Interviewer: The target is NblA, a cyanobacterial phycobilisome degradation protein. The site spans helices and neighboring loops, and the binder is a nanobody, with each chain numbered sequentially.

Target sequence: MNVISQIAKQALATGYLTLEAEERLRLLLQQTEYGLEDFQAFMLLQKEAMKGRVRQESRELWRSHQHITAAV

Starting binder: QVQLQESGGGLVQPGSSLRLSCAASGFNFDDYLMHWVRQAPGKGPEWVSSISGKYGAKNYATSVKGRFSISRDNPSKTLYLQMNSLRPEDSAVYYCAAIYIASDSLFLEDGDYRGQGTQVTVSS

Predicted complex (target, then binder):
Amino acid sequence: MNVISQIAKQALATGYLTLEAEERLRLLLQQTEYGLEDFQAFMLLQKEAMKGRVRQESRELWRSHQHITAAV
Amino acid sequence: QVQLQESGGGLVQPGSSLRLSCAASGFNFDDYLMHWVRQAPGKGPEWVSSISGKYGAKNYATSVKGRFSISRDNPSKTLYLQMNSLRPEDSAVYYCAAIYIASDSLFLEDGDYRGQGTQVTVSS
């Protein structure tokens, strides 16, 4: 069962990474065994999130809190 | 200010062992998932192994599982890869790398820190 891969692929398919999904990924990467498929899916998710092709709920909340002035 | 410096590579015969080290500085080592990536000439990067920060969960690519052992020493900010039963297909430049996974937001940091690499050559 490739739980990290399932979460990452769902976020890739929807284009959106929720706070809940992100927290699950963080915990699984720190505390569980995973294989190549899981790690590859996570790295692809990171790449697509950095490009903006996957929106992150956490980043959007962080950006709206931090950055009213830079939009001016 | 971030530095990752690999060492321990060399030219060895098949069946030999090598131990790679990676000295890290400039970031809170415990907050990062550390991993090894290797790249052979003419090929793309290949993930080898990873180890989580505080809990030390270890993971391996199928091609190296049972032969390689990853470890870290958080007080000295050092990552290790013990490579046993080396084969010619293990020949590559091995890079130490770090991904931020602490509590705020994944991917907030520009989180692909990578060293300059150390060459491992296994020659029959």
């Amino acid at each position: 069962m490739n739980v990290i891969s399932q979460i990452a692929k769902q976020a890739l398919a929807t284009g959106y990474l929720t706070l809940e999904a992100e927290e699950r990924l963080r915990l699984l990467l720190q505390q569980t065994e995973y294989g190549l498929e899981d790690f590859q899916a996570f790295m692809l998710l990171q790449k697509e999130a950095m490009k903006g092709r996957v929106r992150q709920e956490s980043r959007e909340l962080w950006r709206s809190h931090q950055h009213i002035t830079a939009a001016v | 200010q971030v530095q990752l410096q690999e060492s321990g590579g060399g030219l060895v015969q098949p069946g030999s062992s090598l131990r790679l080290s990676c000295a890290a500085s400039g970031f809170n080592f415990d907050d990062y998932l550390m991993h090894w990536v290797r790249q052979a000439p003419g090929k793309g990067p290949e993930w080898v192994s990873s180890i989580s920060g505080k809990y030390g969960a270890k993971n391996y690519a199928t091609s190296v599982k049972g032969r390689f052992s990853i470890s870290r020493d958080n007080p000295s900010k050092t990552l290790y890869l013990q490579m046993n039963s080396l084969r010619p297909e293990d020949s590559a430049v091995y890079y130490c790398a770090a991904i931020y996974i602490a509590s705020d937001s994944l991917f907030l940091e520009d989180g692909d820190y990578r060293g300059q690499g150390t060459q491992v050559t296994v020659s029959s």

How should I read the outcomes?

Designer: The structures are computed, and every effect on binding is a prediction drawn from them, not a measurement. Each step edits the best design so far and is compared with it.

Interviewer: What is S50->Q, in CDR2, predicted to do to binding?

Designer: It weakens predicted binding. Binder S50 hydrogen-bonds to target Y34, and glutamine may be too long to do so, but the variant has no reliable pose to confirm that.

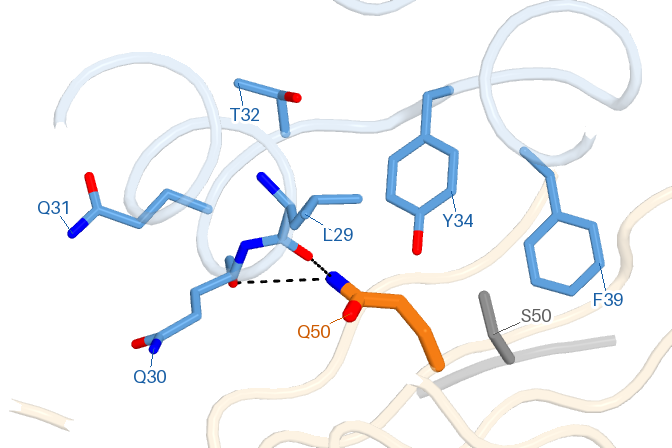
S50->Q near target Y34 and F39, with the old side chain gray, the new one orange and target residues blue. Dashes in these pictures mark polar contacts in a single prediction; the text counts only contacts that most of the models share.

Interviewer: Should I99->T, L106->F and F107->G, all in CDR3, count as a gain?

Designer: No, predicted binding falls. Binder I99 and F107 lie against target F42 and its neighbors, while binder L106 touches target E22 and L25. Lost hydrophobic bulk is a plausible cause, but the edits come together and the new pose is uncertain.

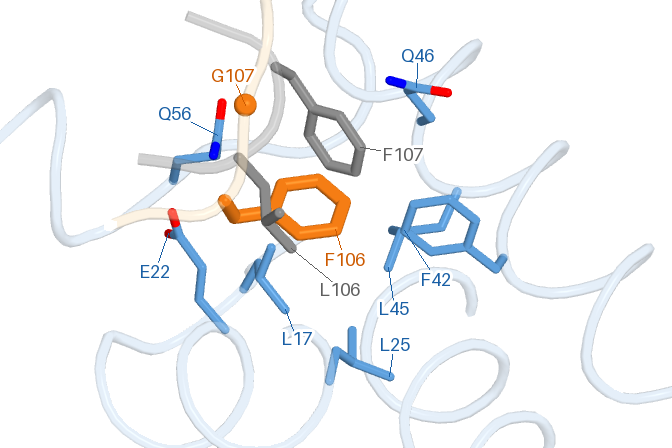
L106->F and F107->G near target E22, L25, F42 and L45.

Interviewer: Is binding increased, decreased or unchanged by Y55->T, N59->R and I101->Y?

Designer: Decreased, in the prediction. Binder Y55 and I101 rest on target Q30, and binder N59 hydrogen-bonds to the backbone of target T32 and Y34. The replacements may disturb this fit, though their contacts can't be modeled confidently.

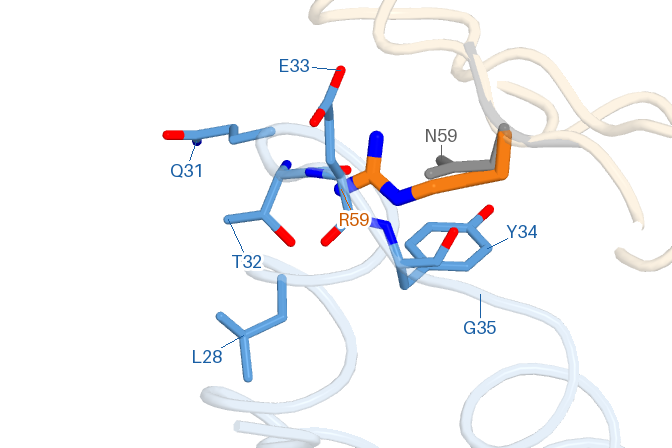
N59->R near target T32, E33 and Y34, with the variant overlaid on the earlier pose.

Interviewer: With L106->G, would the complex be more or less stable?

Designer: About equally stable, as modeled, so leucine stays. Glycine gives up the contacts with target E22 and L25, while binder F107 shifts from target L45 and Q46 toward E22 and R26, perhaps compensating.

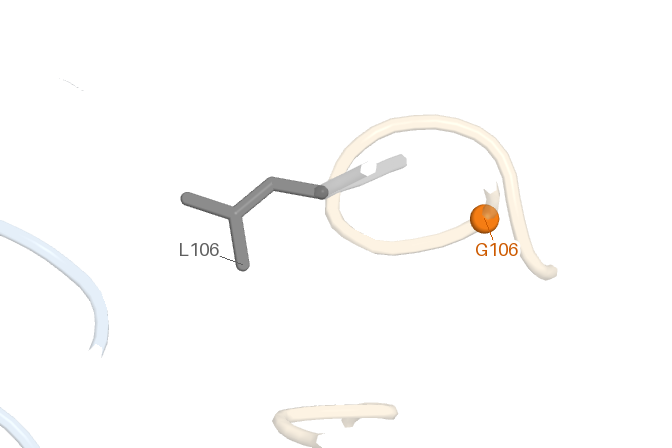
L106->G, with the old binder overlaid on the new pose and no target residue close enough to draw.

Interviewer: What do H35->Y, L108->G and D112->T do to binding?

Designer: They strengthen predicted binding and are carried forward. In CDR1, the larger Y35 ring keeps target F39 and reaches M43. Binder G108 trades leucine's packing against target W62 for a backbone hydrogen bond to target R59. Binder T112, like the aspartate, only grazes target M43 and Q46. No single edit can take the credit.

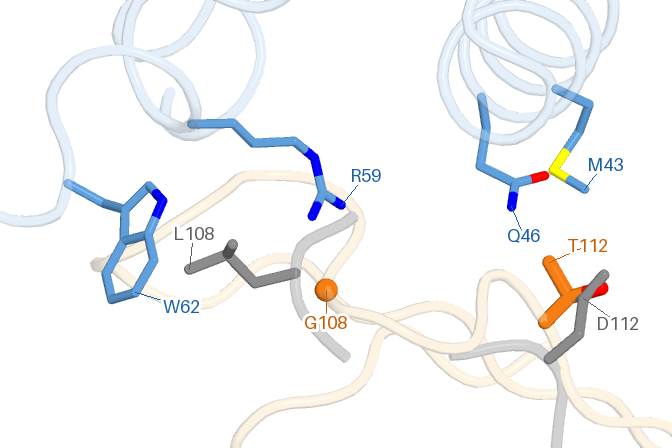
L108->G and D112->T near target M43, Q46, R59 and W62.

Interviewer: Should I99->W be considered a gain-of-binding variant?

Designer: No, it is predicted to lose binding. Isoleucine contacts target F42, M43 and Q46, whereas tryptophan contacts L29 and F42. Binder Y35 also loses target M43, suggesting that the large ring unsettles the surrounding packing.

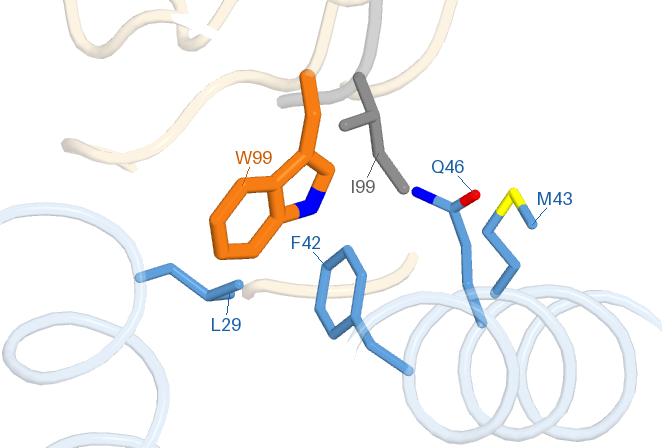
I99->W among target L29, F42, M43 and Q46.

Interviewer: How would you classify binding with A102->G and G111->N, in CDR3?

Designer: Increased, by prediction, and both are kept. Alanine only brushes target R26, but G102 hydrogen-bonds to it through the backbone, as does binder D104 now. Binder N111 has no consistent contact, where glycine grazed target Q46 and M50. Flexibility at 102 may help the loop settle, though neither edit is tested alone.

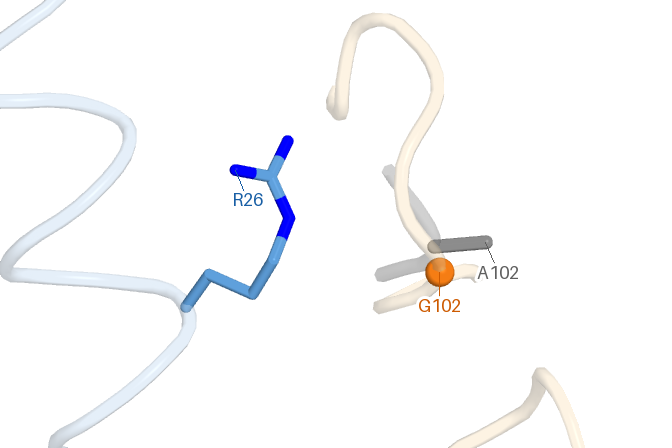
A102->G beside target R26.

Interviewer: If A57->Y and N59->V went into CDR2, would the complex be more or less stable?

Designer: Less stable, as computed. Tyrosine reaches target T32 and E33, and valine meets target Y34, L36 and F39. But valine's side chain cannot replace asparagine's hydrogen bonds to the target backbone, and binder S50 loses its bond to target Y34. The added packing apparently doesn't repay these losses.

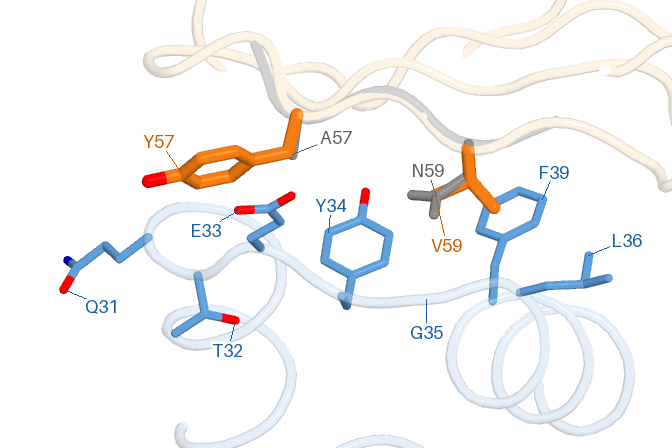
A57->Y and N59->V near target T32, E33 and Y34, with the old binder overlaid on the new pose.

Interviewer: What does G108->E do?

Designer: It weakens modeled binding. Glycine skims target M50 and R59, while glutamate lies against R59, a seemingly attractive pairing of charges. Binder N59 loses its bond to target T32, but the local contacts don't explain the result.

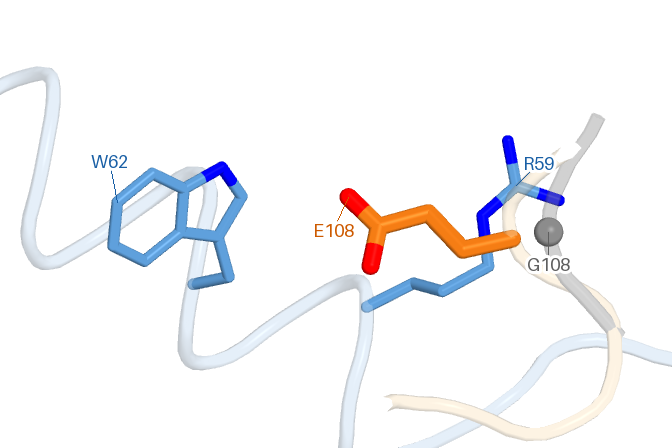
G108->E near target R59 and W62.

Interviewer: Is F107->M a gain-of-binding variant?

Designer: No, predicted binding drops. Methionine touches the same target residues, L17, F42, L45, Q46, A49 and Q56, and adds a backbone hydrogen bond to Q56. A rigid, flat ring probably fills this largely hydrophobic pocket better than a flexible chain.

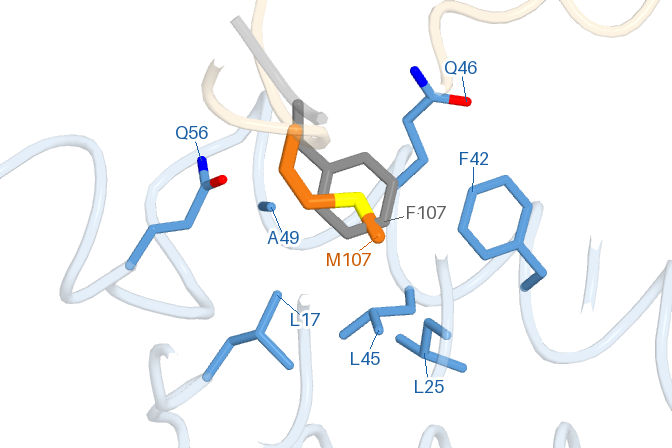
F107->M among target L17, F42, L45, Q46, A49 and Q56.

Interviewer: Does G102->Y leave binding increased, decreased or unchanged?

Designer: Decreased, as modeled. Tyrosine packs against and hydrogen-bonds to target Q30, but the backbone bond to target R26 disappears, and binder S52 loses its own hold on Q30. The new contact seems to come at the expense of existing ones.

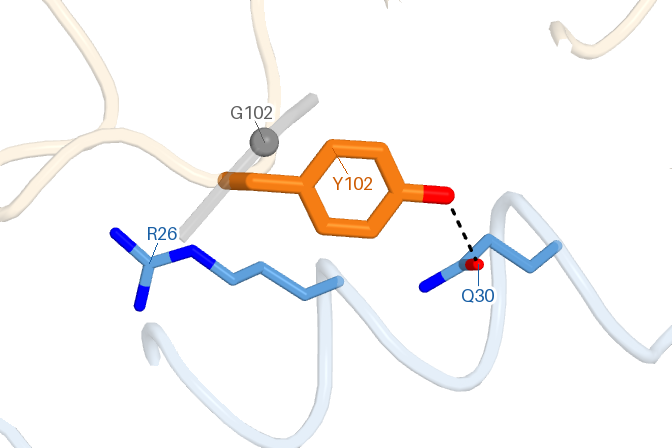
G102->Y near target R26 and Q30.

Interviewer: Would F107->P with G108->L make the complex more or less stable?

Designer: Less stable, in the prediction. Proline sits against target R59 and W62, outside phenylalanine's pocket, and leucine meets target E22, where glycine grazed M50 and R59. That suggests a rearranged loop that has lost its anchor.

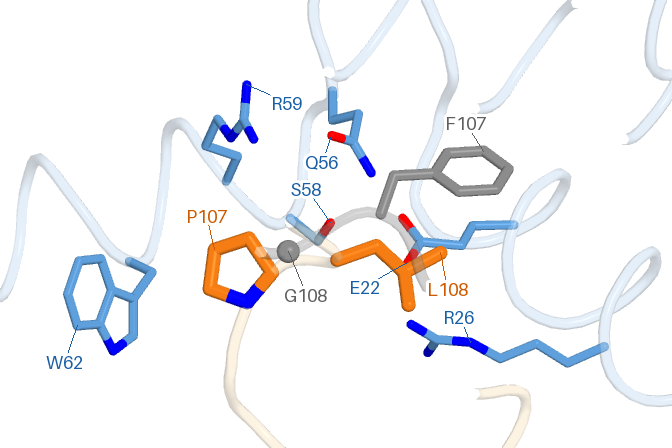
F107->P and G108->L near target E22, R59 and W62, with the old binder overlaid on the new pose.

Interviewer: What happens to binding with S50->E, L106->R and F107->I?

Designer: It is predicted to weaken greatly. Binder E50 still hydrogen-bonds to target Y34, but arginine loses leucine's packing on target E22 and R26, and isoleucine misses target Q46 and A49. Binder S52 also loses its bond to target Q30, so the damage may have several sources.

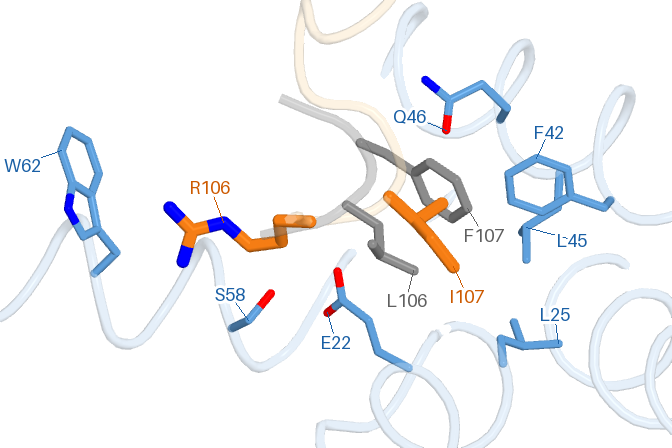
L106->R and F107->I near target E22, F42, L45 and W62.

Interviewer: Do Y35->F, S103->I and L106->E amount to a gain?

Designer: No, a large loss of binding is predicted. Beforehand, binder Y35 rests on target F39, binder S103 grazes target R26, and binder L106 contacts target E22 and R26. A glutamate might repel E22, but without a trustworthy pose or separate edits, that is conjecture.

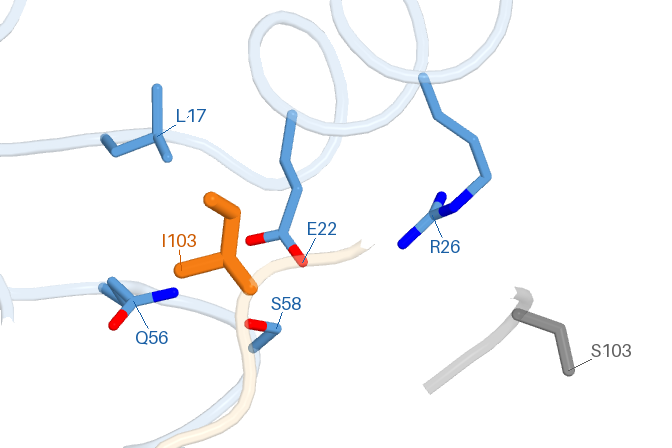
S103->I near target E22 and R26, with the variant overlaid on the earlier pose.

Interviewer: How would you classify binding with F107->S and E109->R?

Designer: Sharply decreased, as computed. Serine makes no lasting contact, where phenylalanine filled the pocket. Binder R109 makes a backbone hydrogen bond to target R59, which glutamate only brushed, but that probably cannot replace a buried ring.

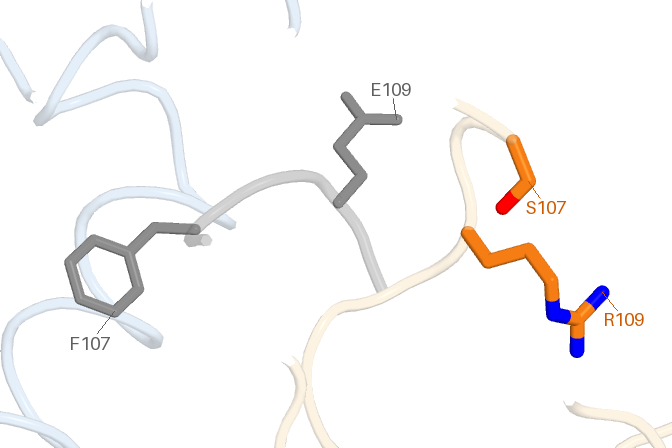
F107->S and E109->R, with the old binder overlaid on the new pose and no target residue close enough to draw.

Interviewer: If S103->D went into CDR3, would the complex be more or less stable?

Designer: More stable, by prediction, and the edit is kept. Like serine, aspartate only grazes target R26, while binder L106 gains a backbone hydrogen bond to target Q56. Attraction between aspartate and the positive arginine may help, although no salt bridge appears.

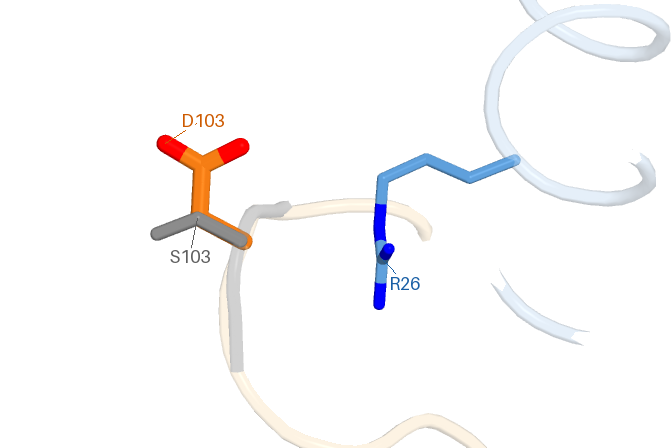
S103->D beside target R26.

Interviewer: What do S52->I and N59->Q do to binding?

Designer: They greatly weaken predicted binding. Binder S52 and N59 hydrogen-bond to the target backbone at Q30, T32 and Y34. Isoleucine lacks a hydroxyl and glutamine may overreach, though the variant can't be placed with confidence.

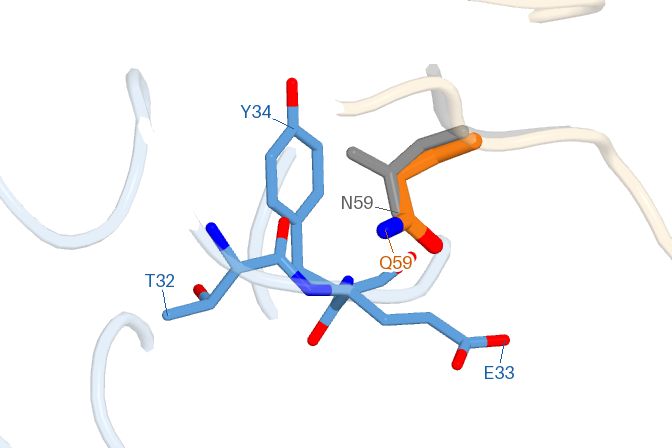
N59->Q near target T32, E33 and Y34, with the variant overlaid on the earlier pose.

Interviewer: Which design is best overall?

Designer: The one carrying H35->Y, A102->G, S103->D, L108->G, G111->N and D112->T. It is predicted to bind far better than the start, with moderate confidence in its interface.

Final binder: QVQLQESGGGLVQPGSSLRLSCAASGFNFDDYLMYWVRQAPGKGPEWVSSISGKYGAKNYATSVKGRFSISRDNPSKTLYLQMNSLRPEDSAVYYCAAIYIGDDSLFGEDNTYRGQGTQVTVSS

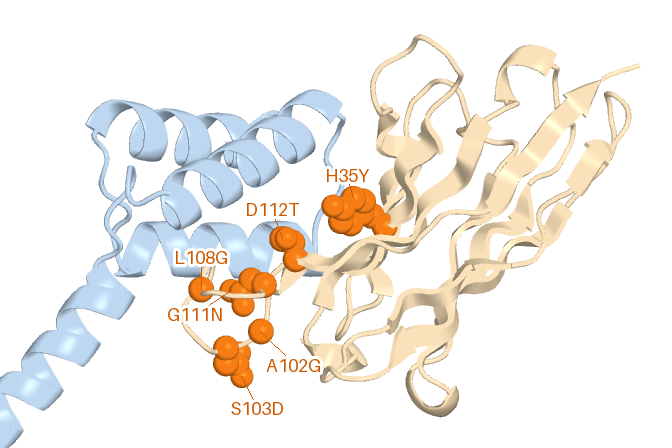
The final complex, with the target pale blue, the binder pale orange and side chains that differ from the start as orange spheres.

Interviewer: What does this target want from a binder?

Designer: The predictions favor a hydrophobic center: binder F107 in the pocket around target F42 and L45, a moderately sized I99 beside it, and binder Y35 and W47 on target F39. In CDR2, they favor short polar side chains, with S50, S52 and N59 hydrogen-bonding to the target between Q30 and Y34. In CDR3, they favor G102 and D103 near target R26, and glycine at 108.

They disfavor tryptophan at binder position 99, tyrosine at 102, glutamate at 108 and longer side chains at 50. Position 106 tolerates glycine, while charged residues there appear only in combinations that fare far worse. Every variant replacing binder N59 or F107 loses predicted binding, though only F107->M tests either position alone.